# An antibody Fv against an Anaerotruncus ferredoxin domain

The target is a (2Fe-2S) ferredoxin domain-containing protein from Anaerotruncus, and the sequence used may be just one domain of it. The site spans neighbouring strands, adjoining loops and nearby helical surface.

Target sequence: MKVLICIGSACHVNGSYRVRERFAELVRQNHLEDRVQLGSSICLGHCDQGVSIQVDGRLITGVTPENAESVFENHILKEAG

Starting Fv: VH: DVQLQESGPSLVKPSQTLSLTCSVTGDSVSSNYWSWIRKFPGNRLEYMGYVSYSGGTEYNPSLKSRISITRDTSKNQYYLDLNSVTTEDTATYYCANGTLQYWGQGTLVTVSA VL: DIVLTQSPATLSVTPGNSVSLSCRASQSIETDLHWYQQKSHESPRLLIKFANTRMSGIPSRFSGSGSGTDFTLSINSVETEDFGMYFCQQSNVIIFTFGGGTKLEIK

Here is the predicted structure of the unmutated complex.
């Protein structure tokens, strides 16, 4: 599973690096290093509403540091786990 | 089919402003991120910065606010302005998309008295 | 800034032999490491994205591996068309940075 996190200027203002740190912690805590590959990209699309991410190419918007754990559980852990 | 092409002067005098244009075809300047990169003599590559689909920018701190990247969506072009150049700014300048997959041909700019 | 250190600076090889090029990051960049080839008078060509994903049209003799701080580009059975410069680039943090390059030349 590949998870890309947008790090362009709009996503940066919305906490994209904090989202990435939280996802990295969750991957480690759930022992998913072999099944979930995190990456970063500048060009993921619409970042008006929080941080944009892609999970195996599927766009998810509105991610924030505050909801990152819930997004991870619903869209990453459930499918990887 | 994304194509990028740099244009501008090949010789600039010290203390002047280096101004380059990137013409984009096959994609819209208003819908993506667009970058400038330069390659110095000796093969060192430096990422200079980008302009986003919303007009937002992020610049390499090493350029000390000498840099401006702007766009004209009606011409489907974006631009590099580098102020107060010195001979150390002599390099080949490239435009590229945000993910650095599509690159222009590159243009050599020499800064010399 | 994330510093990328490439080694060796120059690699001389007889066509048909295999080589490995190293890129080391000054801090973990997870898998956000990309490899480019640049031949004389050409623009950089993206070979491998995200450490190990070969771009469409790139020969299978090119492969990438690594994560964290240590990354490798491998070329099995080098061909004469492979000679040129090779650069790594990180996308973990804006501003992106490049390695100093490895020159692959004929022995």
């Amino acid at each position: 599973m590949k998870v890309l996190i947008c790090i362009g200027s709009a996503c940066h203002v919305n906490g994209s690096y904090r989202v990435r740190e939280r996802f990295a912690e969750l991957v480690r805590q759930n022992h998913l290093e072999d099944r979930v590959q995190l990456g970063s990209s500048i060009c993921l699309g619409h970042c008006d509403q929080g941080v944009s991410i892609q999970v195996d190419g599927r766009l998810i918007t509105g991610v924030t540091p505050e909801n990152a754990e819930s997004v991870f559980e619903n869209h990453i852990l459930k499918e990887a786990g | 089919d994304v194509q990028l092409q740099e244009s501008g002067p090949s010789l600039v005098k010290p203390s002047q402003t280096l101004s380059l244009t990137c013409s984009v075809t096959g994609d819209s300047v208003s819908s993506n991120y667009w970058s400038w990169i330069r390659k110095f003599p000796g093969n060192r590559l430096e990422y200079m910065g980008y302009v986003s689909y919303s007009g937002g920018t992020e610049y390499n701190p090493s350029l000390k606010s000498r840099i401006s990247i702007t766009r004209d969506t009606s011409k489907n072009q974006y631009y590099l302005d580098l102020n107060s150049v010195t001979t150390e700014d002599t390099a080949t300048y490239y435009c590229a998309n945000g993910t650095l997959q599509y690159w222009g041909q590159g243009t050599l700019v020499t800064v010399s008295a | 800034d994330i510093v990328l250190t490439q080694s060796p600076a120059t690699l001389s090889v007889t066509p048909g032999n295999s080589v490995s090029l190293s890129c080391r990051a000054s801090q973990s960049i997870e898998t956000d490491l990309h490899w480019y080839q640049q031949k004389s008078h050409e623009s950089p060509r993206l070979l491998i994205k995200f450490a190990n994903t070969r771009m469409s049209g790139i020969p299978s003799r090119f492969s990438g591996s690594g994560s964290g701080t240590d990354f490798t580009l491998s070329i099995n059975s080098v061909e004469t068309e492979d000679f040129g410069m090779y650069f790594c680039q990180q996308s973990n943090v804006i501003i992106f940075t490049f390695g100093g390059g490895t020159k692959l030349e004929i022995k």

Numbering is sequential along each chain. All structures and binding outcomes here come from computation, not experiment. Each design adds mutations to the incumbent, the best design so far, and is compared with it.

At the start, heavy-chain Tyr33 and Tyr50 engage the target loops, and light-chain Ile94 and Phe96 rest against target Ile42. Other light-chain residues follow the target strand from Leu38 to Ser40 and reach Lys2, Leu4 and Arg20.

## The light chain along the strands and helix

With light-chain T31S (CDR-L1) and N92G (CDR-L3), the first design is expected to be a weaker binder. Light-chain Thr31 hydrogen-bonds to the target Leu38 backbone, and the Asn92 backbone bonds to target Arg20. Both bonds remain chemically possible, so added flexibility may be the cost, but the variant cannot be placed reliably.

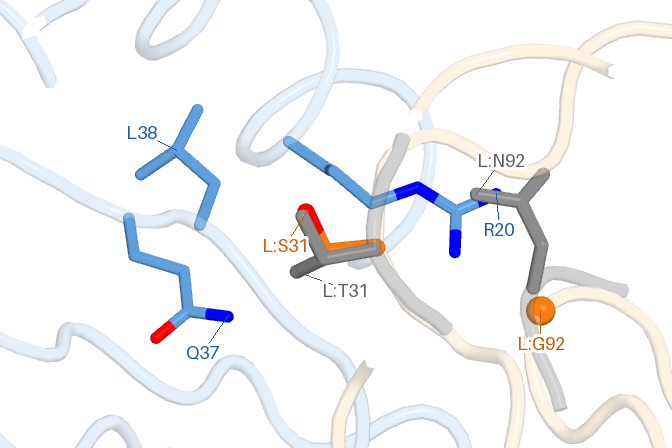
Light-chain T31S and N92G near target Arg20, Gln37 and Leu38, with old side chains gray, new ones orange and target residues blue. Throughout, dashed lines are the polar contacts of just the one model drawn; a bond that most other predictions lack is treated as absent in the text.

Light-chain D32Y (CDR-L1) and F50D (CDR-L2) also give an expected weaker binder. In the incumbent, light-chain Asp32 bonds to the backbone and side chain of target Ser40, while Phe50 covers target Leu4. The new binding mode is uncertain, but tyrosine may crowd a polar site, and aspartate is a poor partner for leucine.

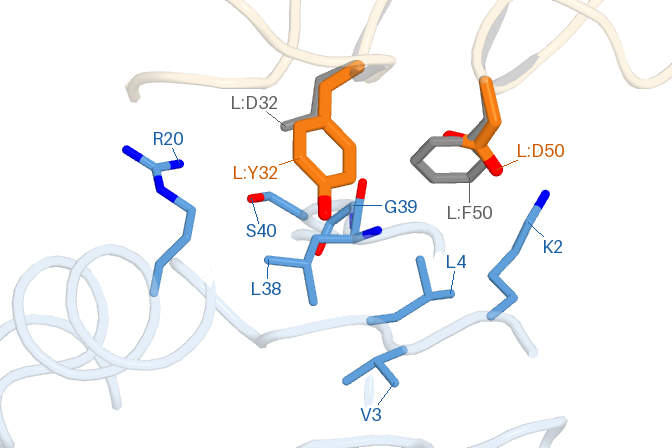
Light-chain D32Y and F50D, overlaid on the incumbent pose near target Leu4 and Ser40.

The design with light-chain E30F (CDR-L1) and I94L (CDR-L3) is expected to be a stronger binder and becomes the incumbent. Light-chain Glu30 only grazes the target, whereas phenylalanine lies against target Arg20, whose long side chain offers a packing surface. Light-chain Leu94 keeps the contacts with target Ile7 and Ile42 and adds a backbone hydrogen bond to Tyr17. Either mutation may outweigh a bond lost between heavy-chain Tyr50 and target Ser9.

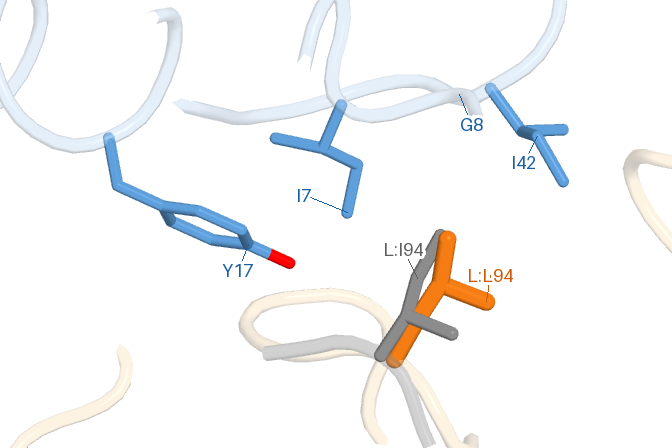
Light-chain I94L beside target Ile7, Tyr17 and Ile42.

## CDR-H2 and the light-chain loops

A much weaker binder is expected from heavy-chain S52Y (CDR-H2) with light-chain F50W and N92Q. All three enlarge side chains, beside target Ser9, Leu4 and Arg20 respectively. Crowding is plausible, but no dependable complex emerges to show where.

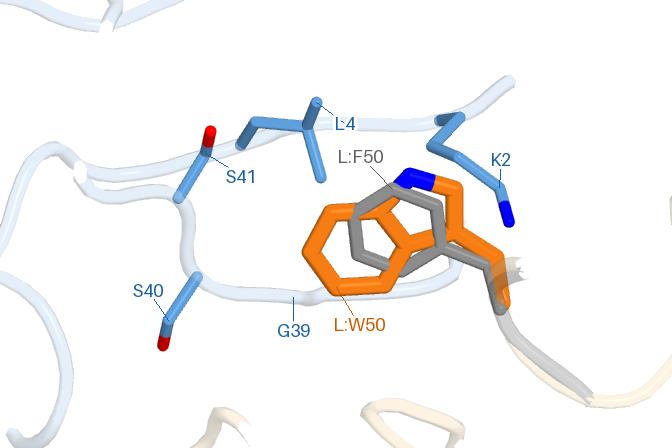
Light-chain F50W, overlaid on the incumbent pose near target Leu4 and Ser40.

Heavy-chain Y50H and S52Q, both in CDR-H2, with light-chain F50G leave expected binding about the same, and the incumbent stays. Heavy-chain His50 loses the tyrosine's hold on target Ser9 and Ile42, and Gln52 makes only marginal contact. Light-chain Gly50 gives up target Leu4 but bonds to Lys2 through its backbone. New bonds from heavy-chain Tyr33 and Glu58 to target Ser9 may compensate.

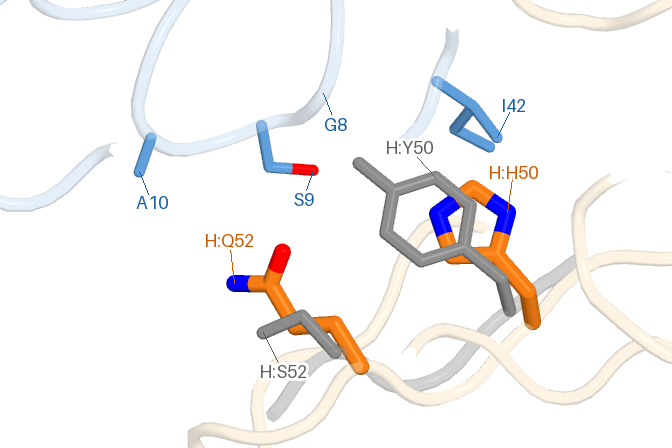
Heavy-chain Y50H and S52Q beside target Ser9, Ala10 and Ile42.

Combining heavy-chain G56F (CDR-H2) with light-chain N92F yields an expected far weaker binder. Large rings replace a glycine at the fringe of target Ser9 and a polar residue beside target Arg20. They may not fit, although the modelled complex is too uncertain to tell.

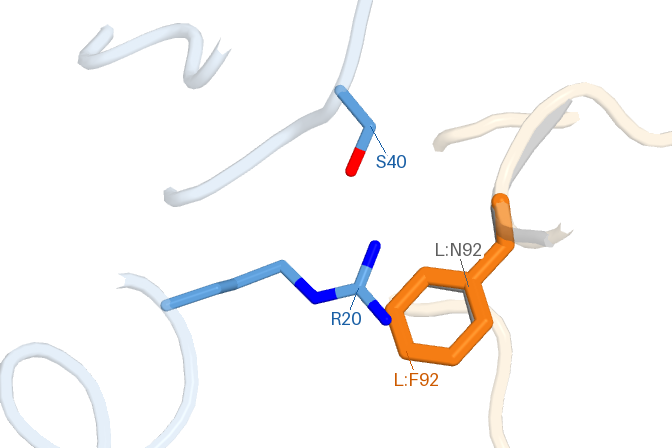
Light-chain N92F, overlaid on the incumbent pose near target Arg20 and Ser40.

Light-chain D32N, F50Y and L94F likewise make for a much weaker binder in the prediction, with no settled placement. Asparagine removes the charge facing target Ser40, tyrosine adds a hydroxyl near Leu4, and phenylalanine adds bulk against Ile7 and Ile42. Their effects cannot be separated.

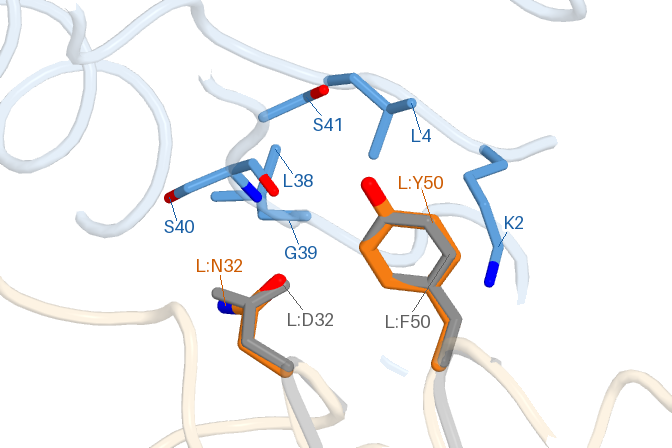
Light-chain F50Y and D32N, overlaid on the incumbent pose near target Leu4 and Ser40.

Paired with heavy-chain S52I, heavy-chain Y50H gives an expected far weaker binder. The tyrosine that meets target Ser9 and Ile42 is gone, and a branched hydrophobe replaces a serine near Ser9. No trustworthy arrangement results. Because His50 is tolerated in the earlier combination, its accompanying mutations probably matter.

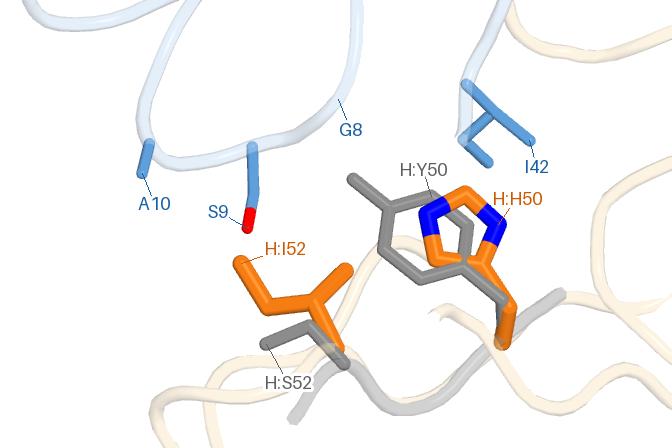
Heavy-chain Y50H and S52I, overlaid on the incumbent pose near target Ser9 and Ile42.

## CDR-H3 and the region around target Ser40 and Ile42

The design carrying heavy-chain T99G (CDR-H3) and light-chain F30R is expected to be a much weaker binder. Heavy-chain Thr99 only skims target Ser41 to Cys43, though glycine could loosen its loop. Light-chain Arg30 would bring positive charge toward target Arg20, where phenylalanine sat. Repulsion is a guess, since the variant's position is unresolved.

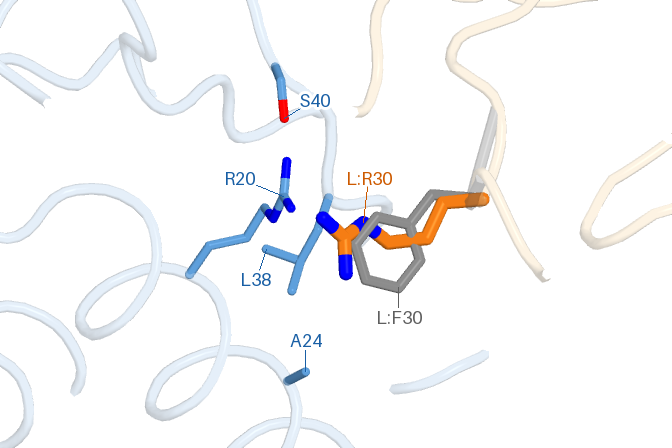
Light-chain F30R, overlaid on the incumbent pose near target Arg20, Ala24 and Leu38.

Heavy-chain Y50H with G98A (CDR-H3) is also expected to bind far more weakly, and its placement is unreliable. Besides losing the tyrosine contacts with target Ser9 and Ile42, it adds a methyl group near Ile42, at a position that may need glycine's backbone freedom.

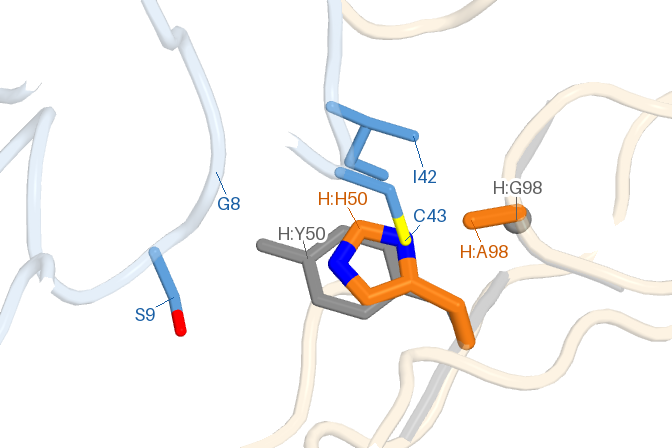
Heavy-chain Y50H and G98A, overlaid on the incumbent pose near target Ser9 and Ile42.

For light-chain D32L and S91N (CDR-L3), the expectation is a much weaker binder. Leucine cannot reproduce the aspartate's side-chain hydrogen bonds to target Ser40, and asparagine enlarges a residue that lightly brushes Ile7 and Ser40. The lost bonds are a plausible cause, with no credible complex to confirm it.

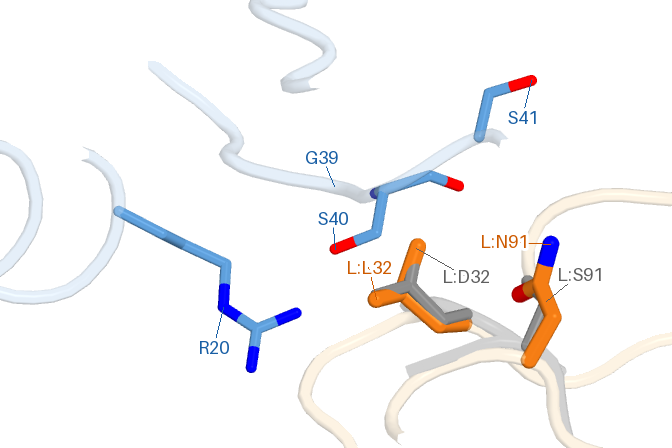
Light-chain D32L and S91N, overlaid on the incumbent pose near target Gly39, Ser40 and Ser41.

## CDR-H1 and the surrounding contacts

Heavy-chain Y33N (CDR-H1) with light-chain F30L and F50W produces an expected stronger binder, which takes over as incumbent. Heavy-chain Asn33 keeps target Ile42, loses Gly8 and bonds to the Cys43 backbone. Light-chain Leu30 reaches target Leu38 as well as Arg20. Light-chain Trp50 still covers target Leu4 and bonds to the Ser40 backbone, something phenylalanine's ring cannot do. Tryptophan alone therefore seems unlikely to explain the earlier loss.

Elsewhere, light-chain Thr31 gains bonds to the target Leu38 backbone and heavy-chain Tyr53 meets target Leu44, while the heavy-chain Tyr50 contacts with Ser9 and the light-chain Leu94 bond to Tyr17 disappear. No single mutation can take the credit.

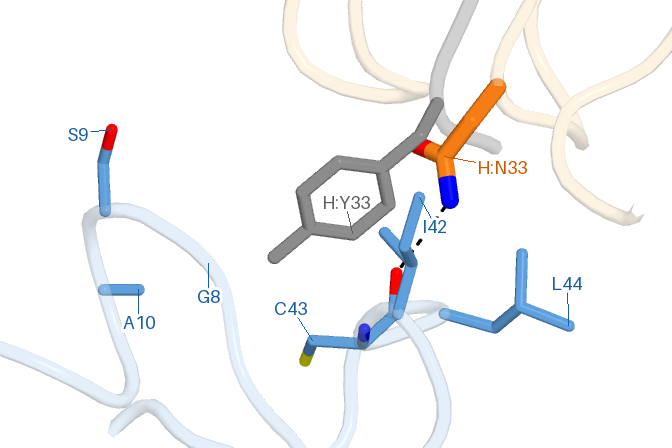
Heavy-chain Y33N beside target Gly8, Ile42 and Cys43.

With heavy-chain N32G and N33R, both in CDR-H1, plus light-chain D32E, a far weaker binder is expected. Glycine replaces a marginal neighbour of target Leu44, and arginine puts a long, charged side chain by Ile42 and Cys43. Glutamate keeps the charge facing target Ser40 but may overreach. The prediction offers no firm geometry to distinguish these effects.

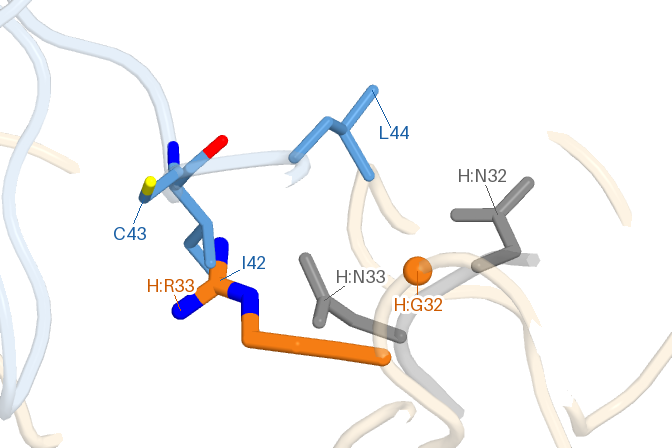
Heavy-chain N33R and N32G, overlaid on the incumbent pose near target Ile42, Cys43 and Leu44.

The design combining heavy-chain N33Y and light-chain L94P is expected to be a stronger binder and is carried forward. The restored tyrosine trades the Cys43 backbone bond for contact with target Gly8, Ile42 and Cys43 and bonds to the backbones of Ser9 and Ala10. Light-chain Pro94 keeps target Ile7, releases Ile42 and may stiffen CDR-L3. Light-chain Trp50 gains target Ser41, while heavy-chain Tyr53 leaves Leu44 and Gly45.

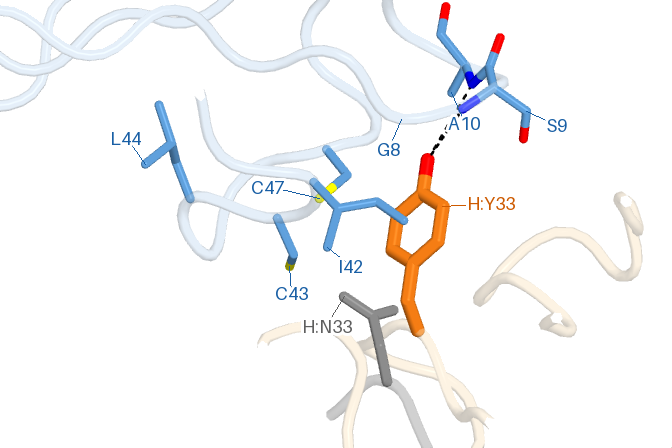
Heavy-chain N33Y beside target Gly8, Ser9, Ala10, Ile42 and Cys43.

Heavy-chain Y53F (CDR-H2) and light-chain T31R lead to an expected much weaker binder. Heavy-chain Tyr53 has only glancing contact with target Ala10, Cys47 and Asp48, whereas light-chain Thr31 bonds to the Leu38 backbone. Arginine may disrupt that close fit, but the variant has no reliable model and the lost hydroxyl could also matter.

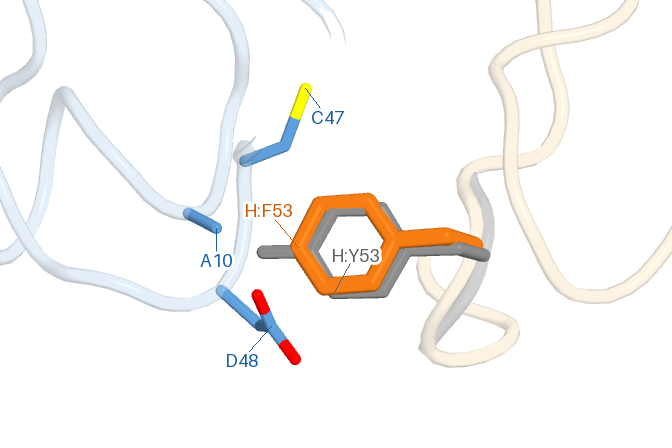
Heavy-chain Y53F, overlaid on the incumbent pose near target Ala10, Cys47 and Asp48.

A weaker binder is expected from heavy-chain Y33N with light-chain S91N. Heavy-chain Asn33 regains the target Cys43 backbone bond but loses Gly8, Ser9 and Ala10, and light-chain Trp50 loses target Ser41. Light-chain Asn91 adds a bond to the target Ser40 backbone, and heavy-chain Tyr53 meets Cys43 to Gly45, apparently without making up the difference. This suggests a preference for tyrosine at heavy-chain 33, though that change is never isolated.

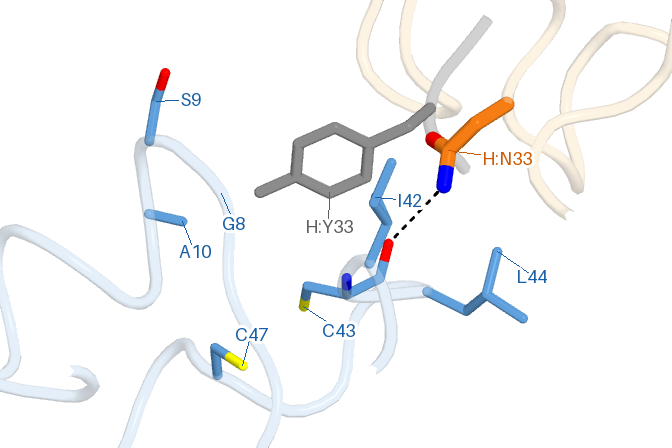
Heavy-chain Y33N among target Gly8, Ser9, Ala10, Ile42 and Cys43.

## What the predictions favor

The best design is the one produced by heavy-chain N33Y and light-chain L94P. It differs from the start by light-chain E30L, F50W and I94P, has a confidently modelled interface and is expected to be a much stronger binder.

Final Fv: VH: DVQLQESGPSLVKPSQTLSLTCSVTGDSVSSNYWSWIRKFPGNRLEYMGYVSYSGGTEYNPSLKSRISITRDTSKNQYYLDLNSVTTEDTATYYCANGTLQYWGQGTLVTVSA VL: DIVLTQSPATLSVTPGNSVSLSCRASQSILTDLHWYQQKSHESPRLLIKWANTRMSGIPSRFSGSGSGTDFTLSINSVETEDFGMYFCQQSNVPIFTFGGGTKLEIK

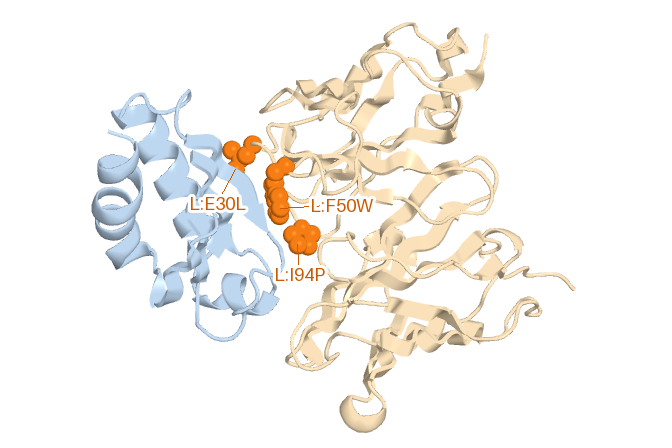
The final complex, with the target pale blue, the binder pale orange and side chains that differ from the start shown as orange spheres.

The predictions favor aromatic residues around target Ile42: heavy-chain Tyr33 and Tyr50 and light-chain Phe96, with Tyr33 also bonding to the target backbone at Ser9 and Ala10. Along the strand they favor short polar side chains, light-chain Thr31 for the Leu38 backbone and Asp32 for Ser40. Light-chain Trp50 combines a hydrophobic face for target Leu4 with a donor for the Ser40 backbone, and light-chain Asn52 bonds to target Lys2. Nonpolar residues suit light-chain 30, against target Arg20 and Leu38, and light-chain 94, where compact proline meets Ile7.

Every design replacing light-chain Asp32 or Asn92, whose backbone bonds to target Arg20, is expected to be weaker. So are those with arginine at light-chain 30 or 31 or heavy-chain 33, bulky hydrophobes at heavy-chain 52 or 56, or changes at heavy-chain 98 or 99. These mutations always come in combinations, so the predictions favor avoiding them without establishing the cost of each.